Researcher: How can a nanobody grip a site that mixes hydrophobic side chains, acidic groups and exposed strand backbone? Burying the polar parts costs them their water, so they need partners.

The target is a MoaD/ThiS family protein from Pseudomonadota: MAHIELPSQLSSLVPAQTCFEITASNLKEVFEQIDEIAPMVRSQIFDSTGAIRQFVGLFLDEHQIHEIGHGMQPVRENSRVVIMMAVAGG

The starting nanobody, numbered sequentially rather than by an antibody scheme, is: QVQLQESGGGLVQAGGSLRLSCAASGNSISNYGAGWYRQAPGKEREFVASIGRGGALVYADSVKGRFTISRDNAKNTVYLQMNSLKPEDTAVYYCAVTRKKDLLRESAYDYWGQGTQVTVSS

Computed backbone of the complex, before any changes:
């Protein structure tokens, strides 16, 4: 299963130190599964146009995804999807 | 209407294993998300694990790698396999199910079991 890591800044939506494991073939399916788990998380990551929000980093297997597009980036059995939120100053 | 009954709790030594079962009746739970919560004396009830209708798995970090949630829709049953048990896992364990797209908030869960006691001795 793919492993999903959310930033601690989202602790009001997701209990702190919560780990997600999902079955998905691409990033589109990853976020569809996250909608089933915690429906308010998507809006913290993407704006209304579907672009990744300022100060949000999306990483797939340690490579930053700058634009998700249609979400067809492949996700493998042990892939890690990491969402990070930058803090001011750095 | 769904009725839930947990079983499989008991006394076990630290490092041991238990398997909890949560049998559902009254309706099929195949279209429900399911979760396990636990409550130790003097503490608030806390999230342990949940499983989505599509098979997504969520774990509290304190149980990750030791506990496995699963379900068998044909038997209308949810399981919690608990390995490498620690004294801090001692609690009443509750099964719950929800039709909502929220597997994490206690208030999202519509039906709850009575709970089963797990006691881990050191």
């Amino acid at each position: 299963m793919a492993h999903i890591e959310l930033p601690s800044q989202l602790s009001s939506l997701v209990p702190a130190q919560t780990c997600f494991e999902i079955t998905a073939s691409n990033l589109k399916e990853v976020f569809e599964q996250i909608d089933e788990i915690a429906p308010m998380v998507r809006s913290q990551i993407f704006d209304s146009t579907g672009a990744i929000r300022q100060f949000v980093g999306l990483f797939l297997d340690e490579h930053q995804i700058h634009e998700i597009g249609h979400g067809m980036q492949p996700v493998r059995e042990n892939s890690r999807v990491v969402i990070m939120m930058a803090v001011a100053g750095g | 209407q769904v009725q839930l009954q947990e079983s499989g709790g008991g006394l076990v030594q630290a490092g041991g294993s238990l398997r909890l079962s949560c049998a559902a009746s009254g309706n099929s739970i195949s279209n429900y998300g399911a979760g396990w919560y636990r409550q130790a004396p003097g503490k608030e009830r806390e999230f342990v694990a949940s499983i989505g209708r599509g098979g997504a798995l969520v774990y509290a970090d304190s149980v990750k790698g030791r506990f496995t949630i699963s379900r068998d829709n044909a038997k209308n049953t949810v399981y919690l396999q608990m390995n490498s048990l620690k004294p801090e896992d001692t609690a009443v364990y509750y099964c719950a199910v929800t039709r909502k797209k929220d597997l994490l908030r206690e208030s999202a869960y519509d039906y709850w079991g009575q709970g089963t006691q797990v006691t881990v001795s050191s």

Modeller: All structures and binding changes here are computed predictions, not laboratory measurements.

Researcher: Binder Leu57 rests against target Met1 and Glu21, sharing a backbone hydrogen bond with the latter. What does L57G do?

Modeller: It is predicted to impair binding, and no reliable pose emerges. Glycine probably sacrifices packing and loosens the paired backbone.

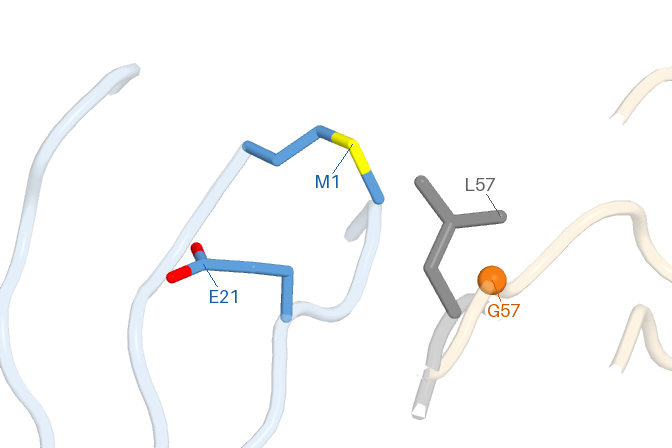
L57G beside target Met1 and Glu21, with the old side chain gray, the new residue orange and target residues blue. Dashes in these pictures mark polar contacts in a single prediction; the text counts only contacts that most of the models share.

Researcher: What about L57K with D102Y? Binder Asp102 only grazes target Glu36, Ile37 and Pro39.

Modeller: The pair is expected to impair binding. Lys57 keeps its backbone bond but stops packing against target Glu21. Tyr102 hydrogen-bonds to target Leu13 and Glu36, while binder Lys101 loses its salt bridge to Glu36 and binder Leu103 its packing against target Ile37. Lost packing may matter, but neither edit is isolated.

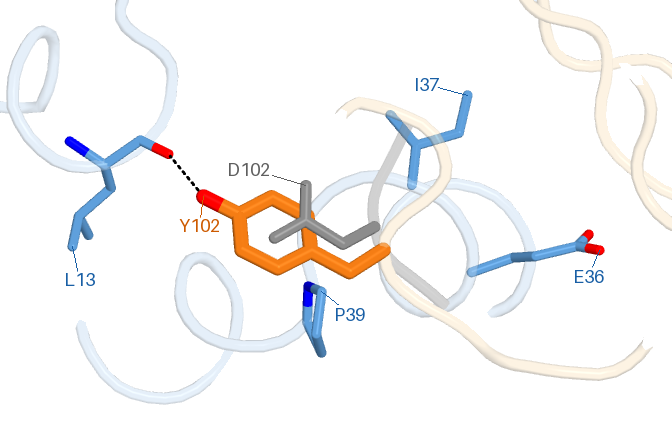
D102Y with target Leu13, Glu36, Ile37 and Pro39.

Researcher: And D102N alone, at that lightly engaged position?

Modeller: Predicted binding is essentially unchanged. Asn102 touches target Pro39 and bonds to Glu36's backbone, but binder Lys101 loses its salt bridge. Gains and losses may cancel.

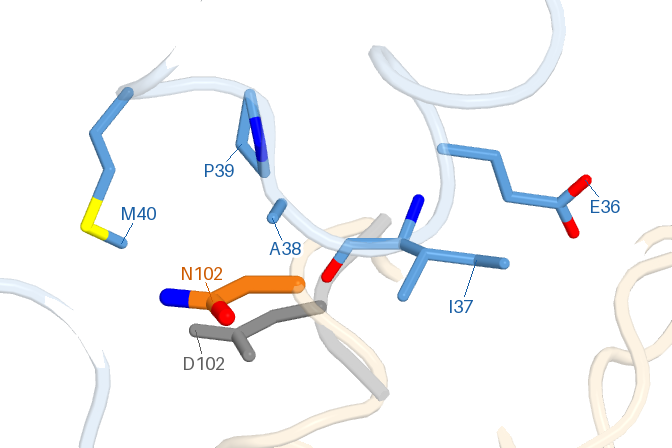
D102N with target Glu36 through Met40.

Researcher: Binder Ala56 sits against target Ile22 and Ile37. How does A56G fare?

Modeller: It makes little difference to predicted binding. Gly56 trades that packing for a backbone hydrogen bond to target Gln33, perhaps an even exchange.

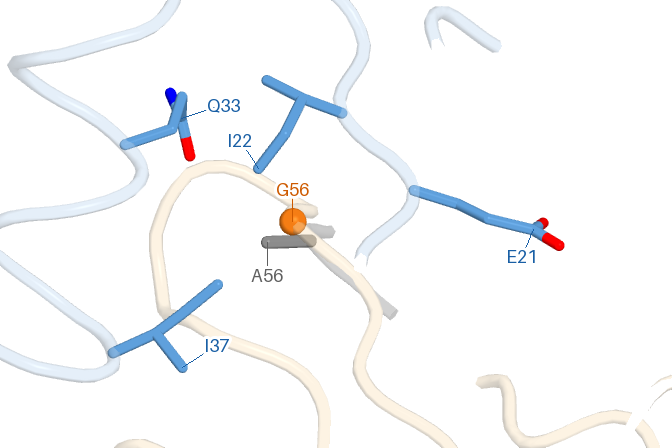
A56G with target Ile22, Gln33 and Ile37.

Researcher: Suppose D102N comes with L104Q. Binder Leu104 contacts target Val14, Pro15, Phe20 and Ile37.

Modeller: That is predicted to impair binding severely, leaving no dependable pose. Since D102N alone is neutral, L104Q is the likely cause, putting a polar amide into a hydrophobic patch.

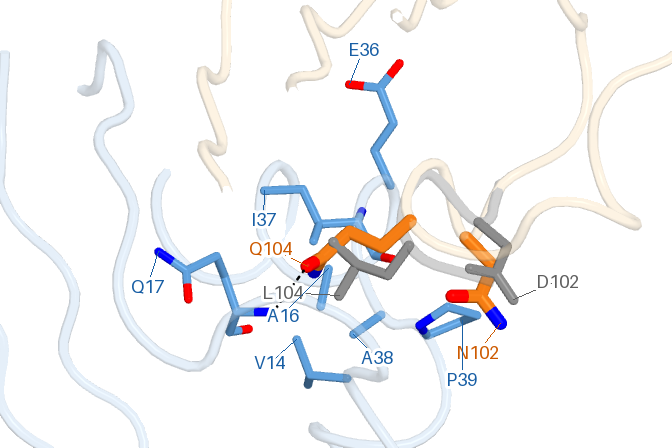
L104Q and D102N with target Val14, Glu36, Ile37 and Pro39.

Researcher: Binder Val58 also touches target Phe20 and Ile37. What follows from V58A?

Modeller: It is predicted to improve binding, and replaces the start as the current lead. Ala58 keeps both contacts, while binder Phe47, Tyr59 and Lys101 gain packing against target Pro15, Glu21 and Pro39, respectively. A smaller side chain may let the surfaces settle closer.

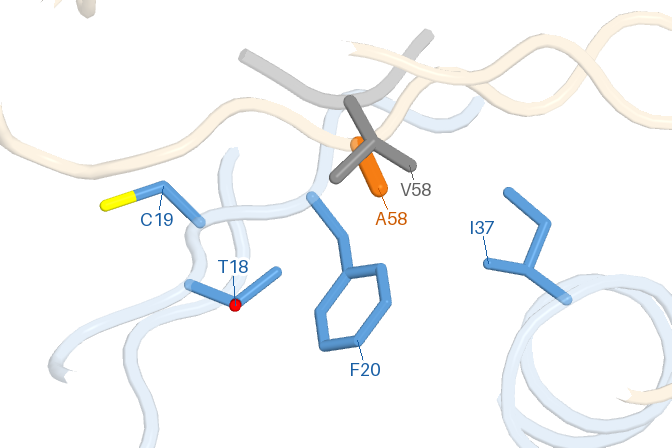
V58A with target Thr18, Cys19, Phe20 and Ile37.

Researcher: Consider A56S with A58Y. Binder Ala56 now contacts target Gln33 and Ile37, and Ala58 contacts target Phe20 and Ile37.

Modeller: Together they greatly impair predicted binding. The pose is uncertain, but tyrosine plausibly crowds a space that suits alanine. Serine could also contribute.

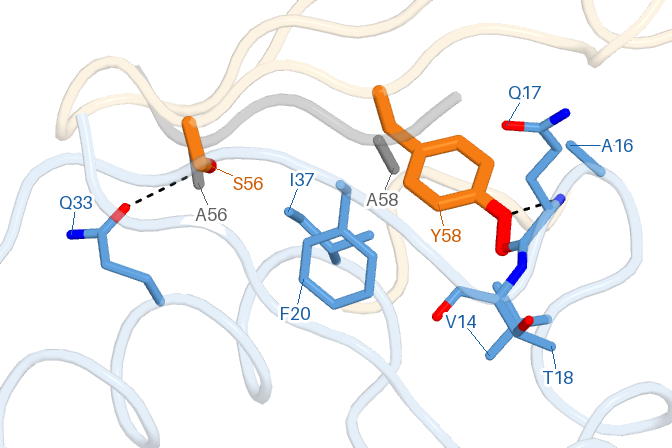
A58Y and A56S with target Phe20, Gln33 and Ile37.

Researcher: Binder Tyr59 pairs its backbone with target Cys19 and leans on target Glu21. What about Y59H?

Modeller: Modelled binding holds steady, so Tyr59 stays. Histidine retains the backbone bond without the packing, suggesting that the bond matters more.

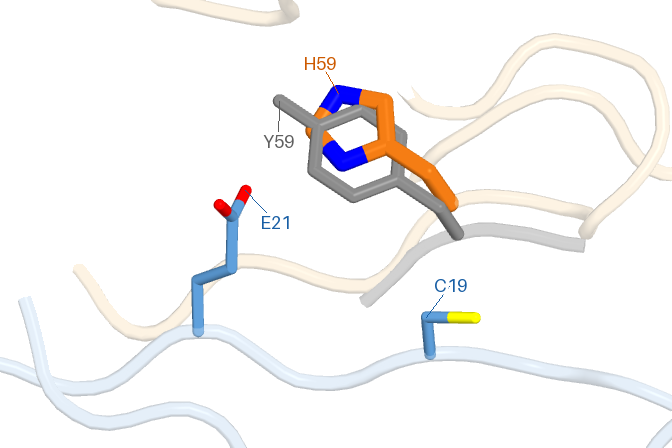
Y59H with target Cys19 and Glu21.

Researcher: Binder Gly52 scarcely reaches target Ile37. What happens with G52S?

Modeller: This edit improves predicted binding and joins the current lead. Ser52 lies against target Glu36, although binder Arg53 loses its salt bridge to that residue. Serine may fill a small gap.

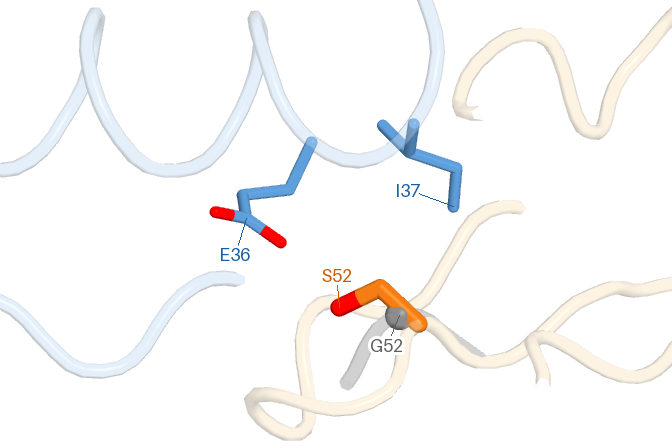
G52S with target Glu36 and Ile37.

Researcher: Binder Ser50 just brushes target Ile37. How does S50Y fare?

Modeller: The prediction is sharply impaired binding, with no trustworthy pose. There is probably too little room for a ring: light contact need not mean empty space.

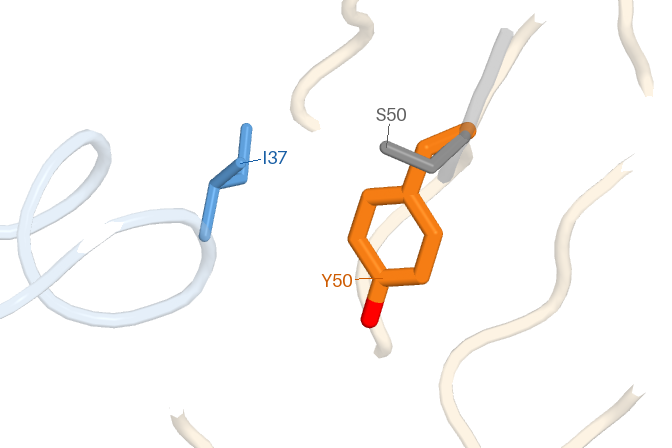
S50Y with target Ile37.

Researcher: And N31D? Binder Asn31, in CDR1, makes no consistent target contact.

Modeller: Expected binding stays about level, and the edit is set aside. Aspartate finds no steady partner either, which probably explains it.

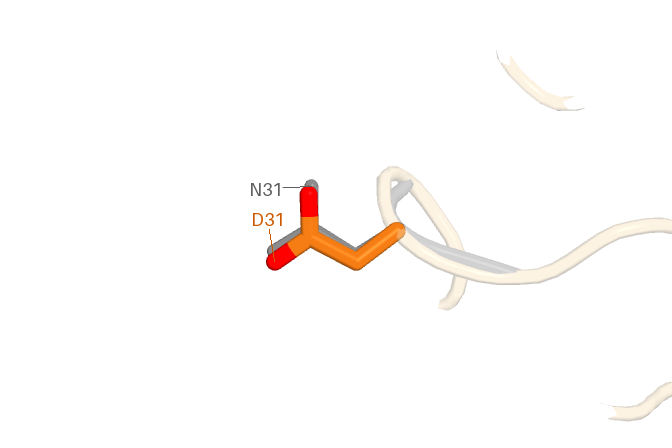
N31D, with no target residue near enough to draw.

Researcher: What of S52D with Y59I? Binder Ser52 touches target Glu36, while Tyr59 engages target Cys19 and Glu21.

Modeller: This design is predicted to impair binding heavily and cannot be placed reliably. Aspartate may repel target Glu36, or branched isoleucine may fit poorly; their effects cannot be separated.

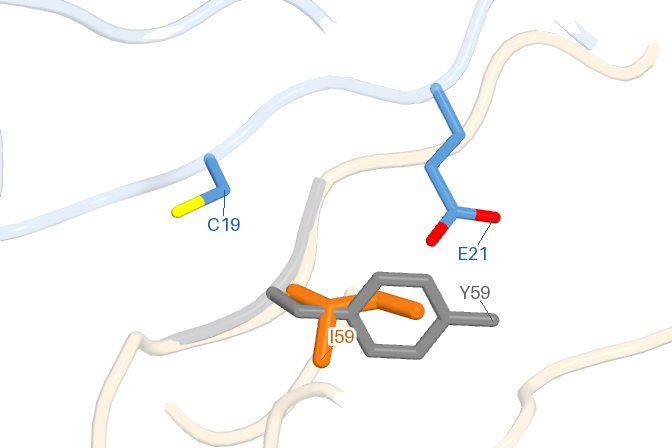
Y59I, laid onto the earlier design's pose, with target Cys19 and Glu21.

Researcher: In the current lead, binder Ala56 rests against target Gln33. What does A56W do?

Modeller: It strongly impairs modelled binding, and no clear pose results. With glycine tolerated here, tryptophan's bulk is the likely problem.

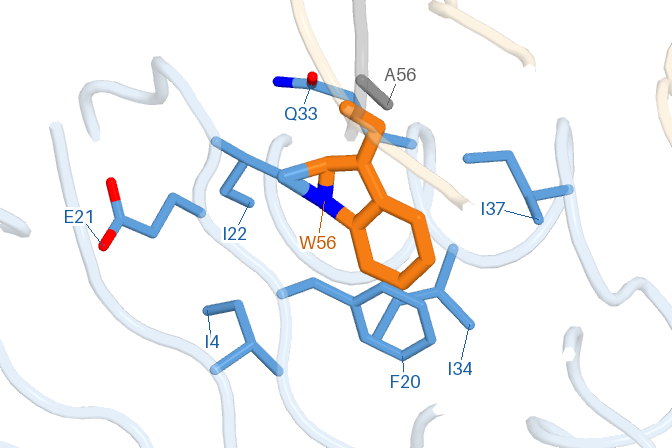
A56W with target Phe20, Ile22, Gln33 and Ile37.

Researcher: Take S52Y with Y59D, again replacing the serine by target Glu36 and the tyrosine by target Cys19 and Glu21.

Modeller: Predicted binding is badly impaired. Without a credible pose, crowding at binder position 52 and repulsion between Asp59 and target Glu21 are only possibilities.

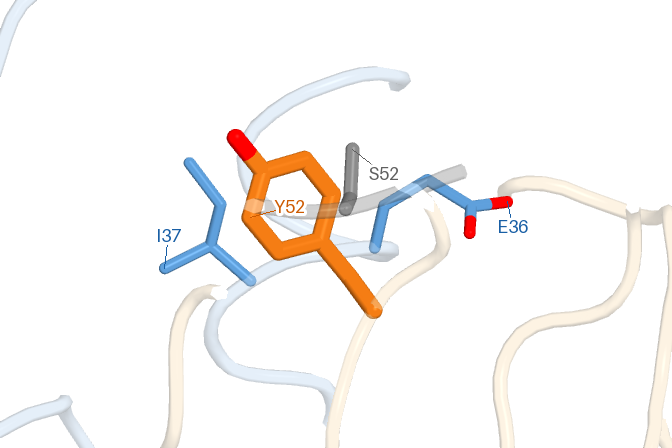
S52Y with target Glu36 and Ile37.

Researcher: How about N31D with G54R? Binder Asn31 has no steady partner, and Gly54 only skims target Gln33.

Modeller: They are predicted to improve binding, and both enter the current lead. Arg54 packs against target Glu36 and forms a salt bridge with it, while binder Ser52 and Ala56 lose their packing with target Glu36 and Gln33, respectively. Asp31 remains unengaged and is neutral alone, so arginine's charge pairing probably supplies the gain.

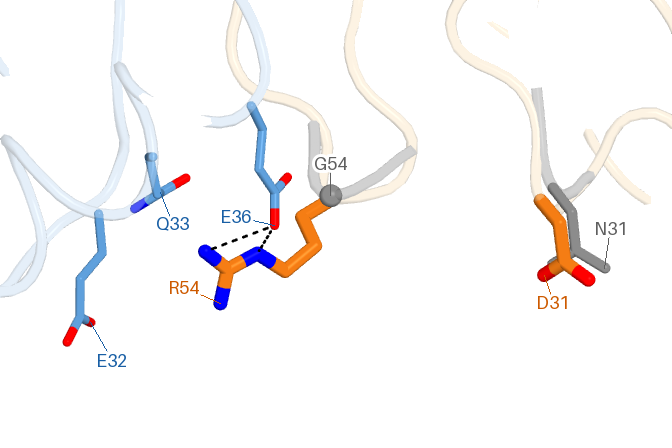
G54R and N31D with target Glu32, Gln33 and Glu36.

Researcher: Binder Tyr59 still bonds to target Cys19 and touches target Glu21. What does Y59E do?

Modeller: It is expected to impair binding. Glu59 loses the Cys19 bond, makes a backbone hydrogen bond to target Gln17, and brings negative charge near Glu21. Binder Phe47, Asp61 and Leu104 each lose some packing, so repulsion may shift the wider interface.

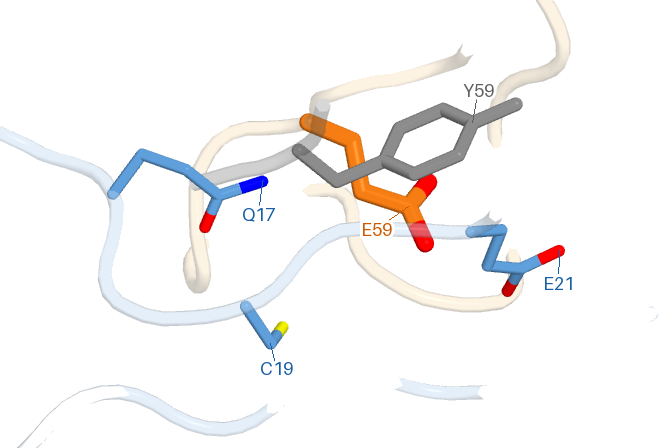
Y59E with target Gln17, Cys19 and Glu21.

Researcher: Which design comes out best overall?

Modeller: The one carrying V58A, G52S, N31D and G54R. It is predicted to improve binding greatly over the start, with moderate confidence in its modelled interface.

Its sequence is: QVQLQESGGGLVQAGGSLRLSCAASGNSISDYGAGWYRQAPGKEREFVASISRRGALAYADSVKGRFTISRDNAKNTVYLQMNSLKPEDTAVYYCAVTRKKDLLRESAYDYWGQGTQVTVSS

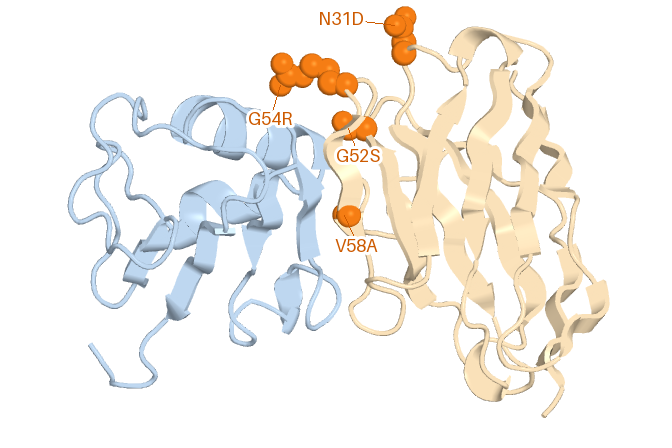
The final complex, with the target pale blue, the binder pale orange and side chains that differ from the start as orange spheres.

Researcher: So what does this target want from a binder?

Modeller: The predictions favor backbone pairing from binder Leu57, Tyr59 and Asp61 to target Glu21, Cys19 and Gln17, alongside hydrophobic packing from CDR3. There, Leu103 meets target Ile37 and Leu104 covers the patch around target Val14, Phe20 and Ile37. In the binder's CDR2, they favor leucine at 57, tyrosine or histidine at 59, small residues at 50, 52, 56 and 58, and arginine at 54 to pair with target Glu36.

They argue against bulky rings at binder positions 50 and 56, glycine at 57, polar glutamine at 104 and negative charge at 59. Rings at 52 or 58 and an acid at 52 also look risky, though that evidence comes only from paired edits.